Substitutions in a nanobody designed against archaeal Gar1

The starting design was a 122-residue nanobody (VHH) modelled against the strands and adjoining loops of Gar1, an H/ACA RNA-protein complex protein from an unclassified member of Candidatus Hadarchaeia. All structures and binding outcomes here were computed, and none was checked by experiment. Residues are numbered sequentially along each chain, without an antibody numbering scheme.

Target sequence: MRSLGKVMHVTKRGLVLRVERPMKPGNSVYDGERKRVGSILDAFGPVNSPYLAIRPAQTMTHEKLAALVGKELYIMGERYGRKAGKAAHMSGMRKRKARARL

Starting design: QVQLQESGGGLVQAGGSLRLSCAVSGSIFSSSIMDWYRQAPGKQRELVASLNPVGVTIYADSVKGRFTITRDNAKNTVYLQMNSLKPEDTAVYYCHALDISGDSPLDYRRYWGQGTQVTVSS

In the binder's CDR1, Asp35 formed a salt bridge with target Arg18 and a hydrogen bond to target Tyr51, while Ile33 lay against target Met8, His9 and Tyr51. CDR2 covered target Lys6 and Met8, and framework Tyr37 hydrogen-bonded to target Arg18. In CDR3, Leu98, Pro105 and Tyr108 rested on a largely hydrophobic surface formed by target Val16, Leu41, Phe44, Tyr51 and Ala53. Each round was compared with the parent, meaning the best design up to that point. Substitutions always refer to the binder.

In round 1, Ser31Asp+Gly102Ser was predicted to strengthen binding, and it became the parent. Position 31 in CDR1 gave up a marginal contact with target His9, and position 102 in CDR3 went from grazing target Lys12 to grazing target Thr11. The backbone of binder Asp103 gained a hydrogen bond to that threonine, though some packing was lost elsewhere. Replacing a flexible glycine may have steadied the loop, but neither substitution could be credited alone.

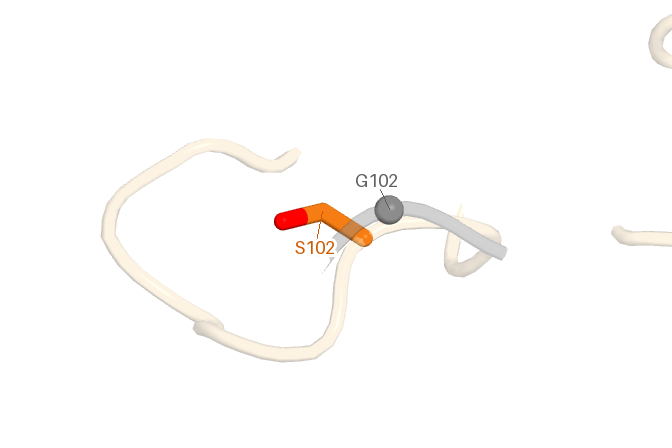
Gly102Ser, with no target residue near enough to draw; close-ups show the old side chain in gray, the new one in orange and target residues in blue. These views use one predicted model apiece and draw its polar contacts as dashes; only those that persist from model to model count as bonds in the text.

Round 2 tried Pro105Tyr in CDR3, and the computed verdict was a more stable complex. Proline had contacted target Gly14, Val16 and Ala53. Tyrosine kept the alanine contact, reached target Leu41, Asp42 and Phe44, and hydrogen-bonded to the aspartate. An aromatic ring with a polar tip seemed well suited to a hydrophobic patch edged by an acid. This variant became the parent.

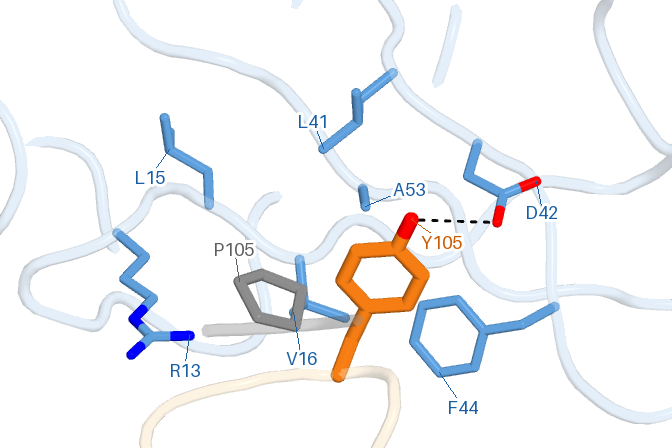
Pro105Tyr with nearby target residues, including Val16, Leu41, Asp42, Phe44 and Ala53.

Val54Asn, in round 3, made no real difference to predicted complex formation, and the parent was kept. Either side chain at this CDR2 position only brushed target Val69, so there was probably little to gain or lose. The backbone hydrogen bond from binder Asp103 to target Thr11 disappeared without evident cost, suggesting that it mattered little.

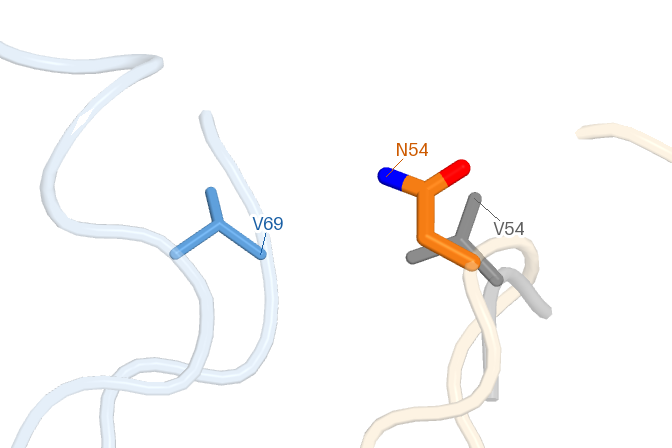
Val54Asn beside target Val69.

Introduced in round 4, Ile100Leu was a setback for predicted binding and was dropped. Both isomers lay against target His9 from this CDR3 position. Binder His96 gained contact with target Tyr51, and the bond to target Thr11 went again, but these changes did not explain the result. Isoleucine's branching close to the backbone may have suited the loop better.

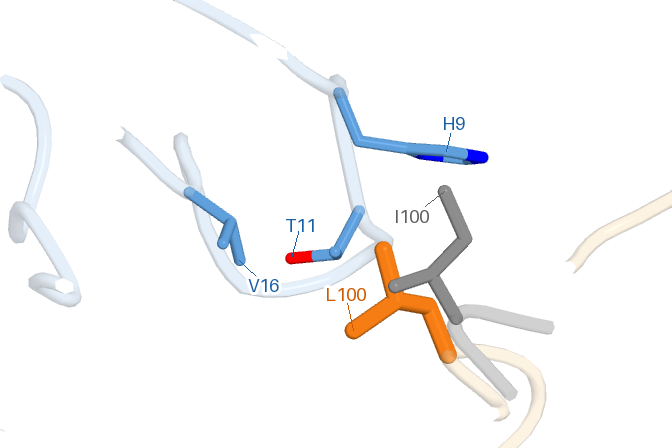
Ile100Leu with target His9, Thr11 and Val16, the parent overlaid on the new pose.

In round 5, Tyr105Met was predicted to weaken binding greatly. Methionine touched target Arg13 and Ala53 but lost the packing against target Leu41, Asp42 and Phe44, along with the hydrogen bond to the aspartate, and the binder shifted. A flexible hydrophobic chain apparently could not stand in for the ring and its hydroxyl. Tyrosine stayed.

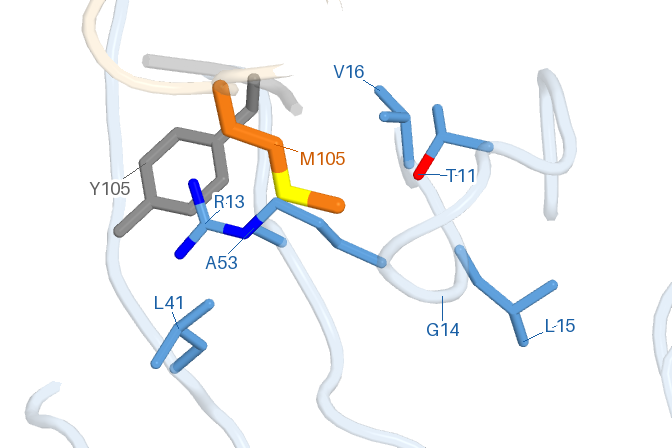
Tyr105Met with target residues including Arg13, Leu41 and Ala53, the parent overlaid on the new pose.

Round 6 paired Ser104Asn+Tyr105Gln, which was computed to be strongly destabilizing for binding and was discarded. Position 104 lost its faint contact with target Arg13. Gln105 hydrogen-bonded to that arginine's backbone and still reached target Leu41 and Ala53, but no longer met target Asp42 or Phe44. Given round 5, losing tyrosine was the likelier cause, although the two substitutions were not separated.

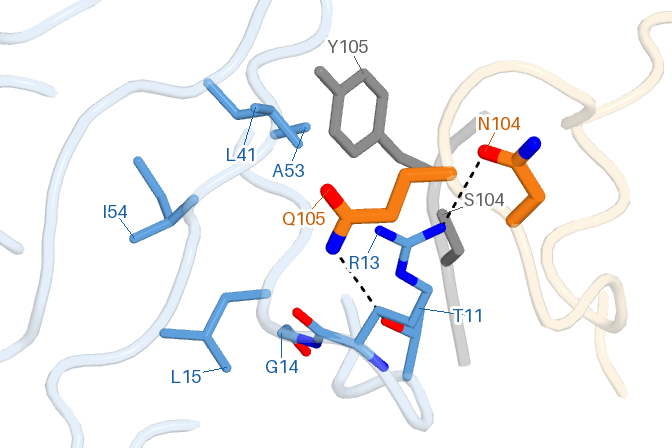
Ser104Asn+Tyr105Gln with target residues including Arg13, Leu41 and Ala53, the parent overlaid on the new pose.

For Leu98Ala in round 7, the predicted consequence was a large loss in complex formation, and the parent stood. Leucine, near the start of CDR3, had nestled against target Phe44 and Tyr51, whereas alanine scarcely reached the tyrosine. The shorter side chain probably left these aromatic rings poorly covered.

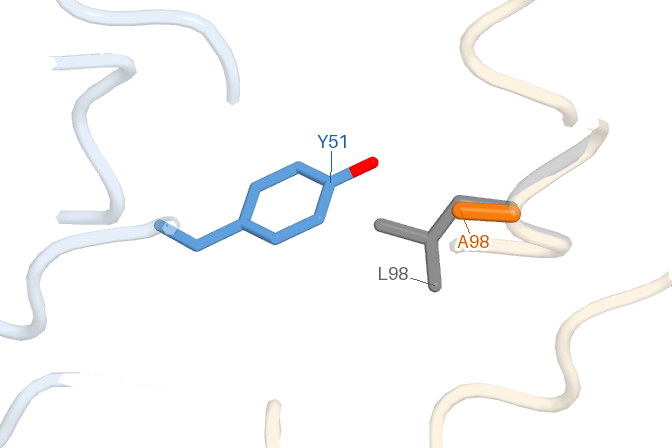
Leu98Ala beside target Tyr51, the parent overlaid on the new pose.

Placed in the parent in round 8, Asp35Met was a severe setback for modelled binding and was not kept. Methionine lay against target Tyr51 but replaced neither the hydrogen bond to it nor the salt bridge with target Arg18. The binder moved, and its Ile33 lost contact with the same tyrosine. This site appeared to need a charged partner for the arginine more than additional hydrophobic surface.

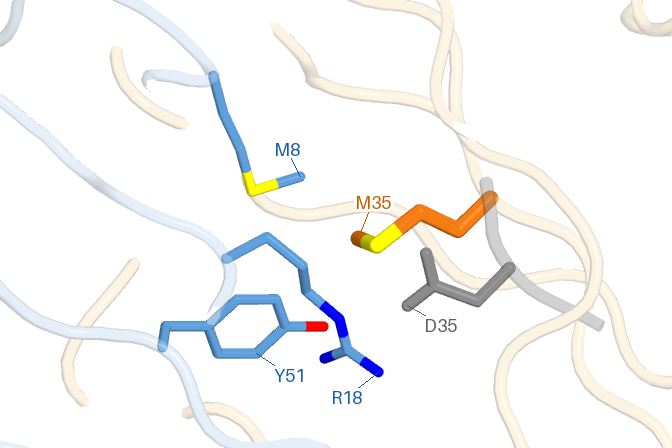
Asp35Met with target Met8, Arg18 and Tyr51.

In round 9, Val54Asn+Asp99Tyr was predicted to weaken binding sharply and was set aside. Position 54 still grazed target Val69, and neither residue at CDR3 position 99 held a steady target contact. Even so, the binder shifted and its Tyr105 lost the hydrogen bond to target Asp42. Since Val54Asn alone had been neutral, suspicion fell on Asp99Tyr or the combination, perhaps acting through the shape of CDR3.

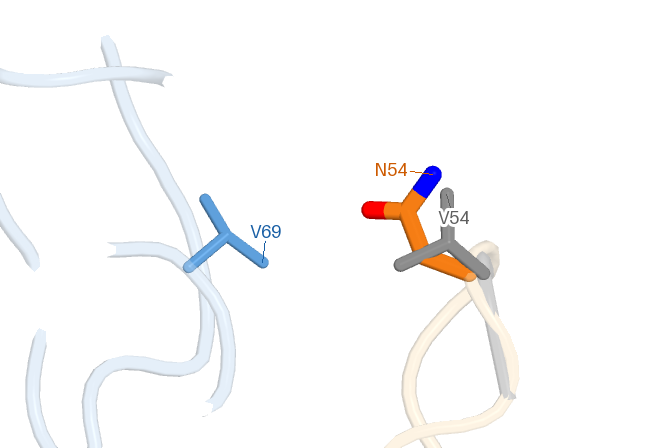
Val54Asn from round 9 beside target Val69, the parent overlaid on the new pose.

Round 10 combined Ile33Leu+Leu98Pro, and the computed verdict was a less stable complex. Leu33 kept the contacts with target Met8 and Tyr51 and added target His9. Pro98 held target Tyr51 but lost target Phe44, and binder Tyr105 no longer hydrogen-bonded to target Asp42. Proline's shorter reach and constrained backbone were plausible causes, though its effect was not isolated. The parent was unchanged.

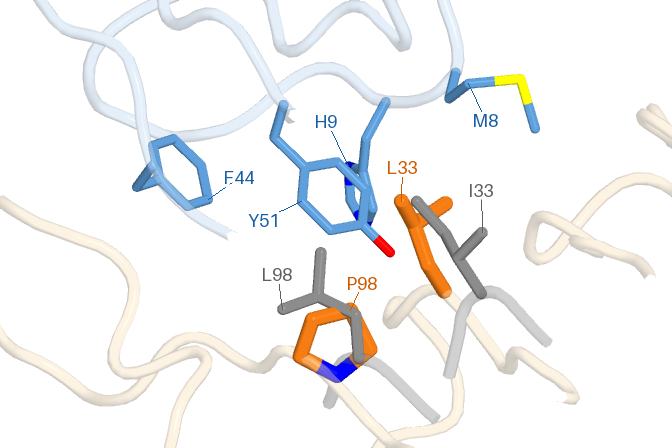
Ile33Leu+Leu98Pro with target Met8, His9, Phe44 and Tyr51.

Ser102Gln, in round 11, left predicted complex formation about the same, so serine stayed. Glutamine skimmed target Thr11 just as serine had, and no other contact changed. The position seemed peripheral enough to accept a longer polar side chain.

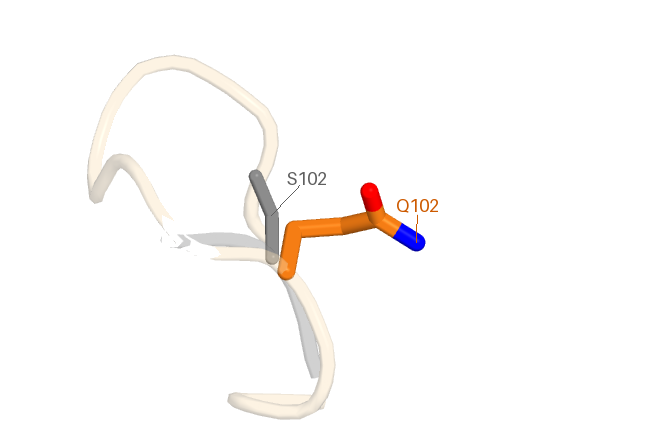
Ser102Gln, with no target residue near enough to draw.

Introduced in round 12, Arg110Met was an improvement for predicted binding and was carried into the new parent. Late in CDR3, arginine had lain against target Gly45, while methionine covered both that glycine and target Pro46. An uncharged, hydrophobic chain probably made a better partner for this nonpolar stretch of loop.

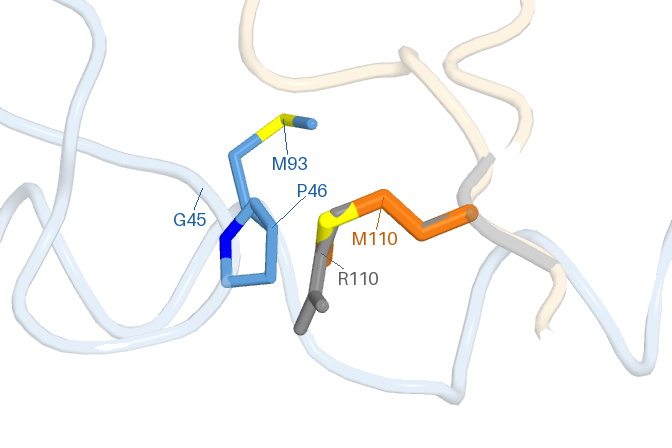
Arg110Met with target Gly45, Pro46 and Met93, the previous parent overlaid on the new pose.

In round 13, Tyr105Pro was predicted to weaken binding greatly and was rejected. The restored proline returned to target Gly14, Val16 and Ala53, giving up target Leu41, Phe44 and the hydrogen bond to target Asp42. Binder Met110 picked up contact with the phenylalanine, but this evidently did not compensate. The reversal supported the reading of round 2.

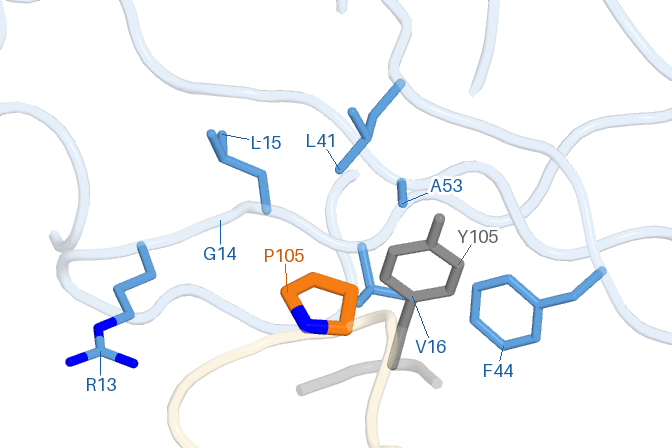
Tyr105Pro with target residues including Gly14, Val16, Leu41, Phe44 and Ala53.

Round 14 tried Arg109Glu in CDR3, which was computed to be destabilizing for binding. The binder's arginine had packed against target Arg101 despite their like charges, so an acid might have seemed a natural fit. Glutamate, however, formed no salt bridge and only brushed target Arg99. The lost packing may have outweighed any relief from repulsion, and arginine was retained.

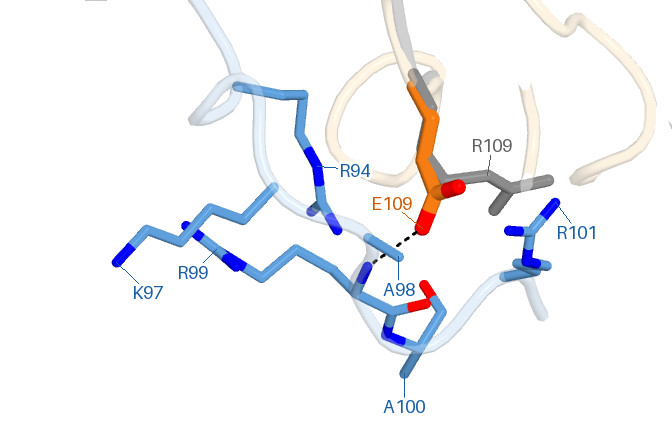
Arg109Glu with target residues including Arg94, Lys97, Arg99 and Arg101.

For Val54Asn+Tyr105Pro in round 15, the predicted consequence was a large loss in complex formation, and the parent stood. Asn54 remained at the fringe near target Val69. Proline reached only target Gly14 and Ala53, and the binder shifted. The result resembled round 13, so removing tyrosine was probably enough to account for it.

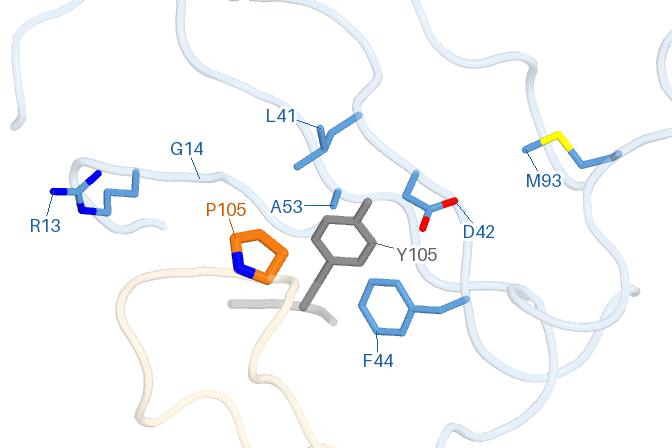
Tyr105Pro from round 15 with target residues including Gly14, Leu41, Asp42, Phe44 and Ala53.

Placed in the parent in round 16, Asp31Ser+Val54Asn was a setback for modelled binding and was not adopted. Neither residue at position 31 had a steady target contact, and position 54 still grazed target Val69. Binder Met110 gained contact with target Phe44, so the contacts offered no explanation. The neutrality of Val54Asn in an earlier parent hinted that binder Asp31 helped, possibly through long-range attraction to this basic target.

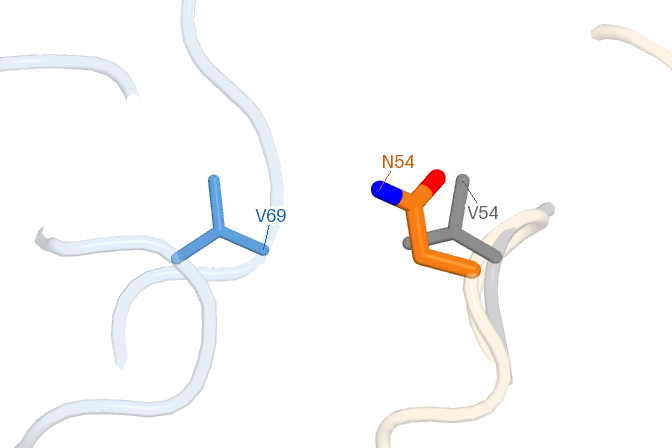
Val54Asn from round 16 beside target Val69.

The best design overall was the round 12 variant, Ser31Asp+Gly102Ser+Pro105Tyr+Arg110Met. It was predicted to bind far better than the starting design, and its interface was modelled with confidence.

Final design: QVQLQESGGGLVQAGGSLRLSCAVSGSIFSDSIMDWYRQAPGKQRELVASLNPVGVTIYADSVKGRFTITRDNAKNTVYLQMNSLKPEDTAVYYCHALDISSDSYLDYRMYWGQGTQVTVSS

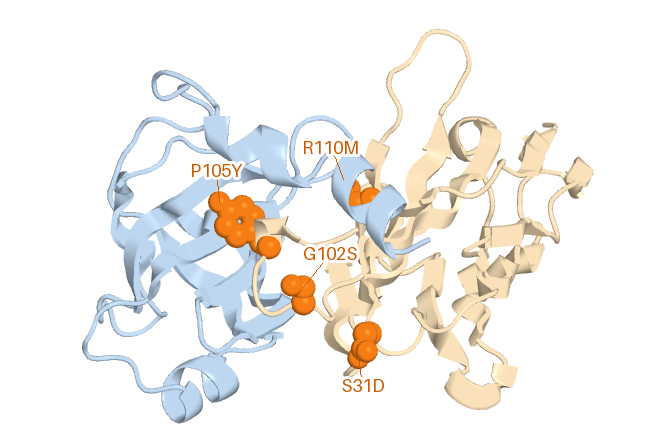
The whole final complex, with the target in pale blue, the binder in pale orange and the side chains that differ from the start as orange spheres.

Against this target, the predictions favored an interface carried by binder positions 35, 98 and 105. They preferred an acid at 35 to pair with target Arg18 and Tyr51, a leucine-sized hydrophobic side chain at 98 to cover target Tyr51, and tyrosine at 105 to span target Leu41, Phe44 and Ala53 while hydrogen-bonding to target Asp42. In support, they favored methionine at 110 against target Gly45 and Pro46, isoleucine over leucine at 100, arginine over glutamate at 109 and, less certainly, aspartate at 31. Positions 54 and 102 tolerated the polar substitutions tried singly there. The predictions argued against removing the charge at 35, shortening 98 or replacing the tyrosine at 105, and they suggested caution even at CDR3 positions such as 99 that made no steady contact with the target.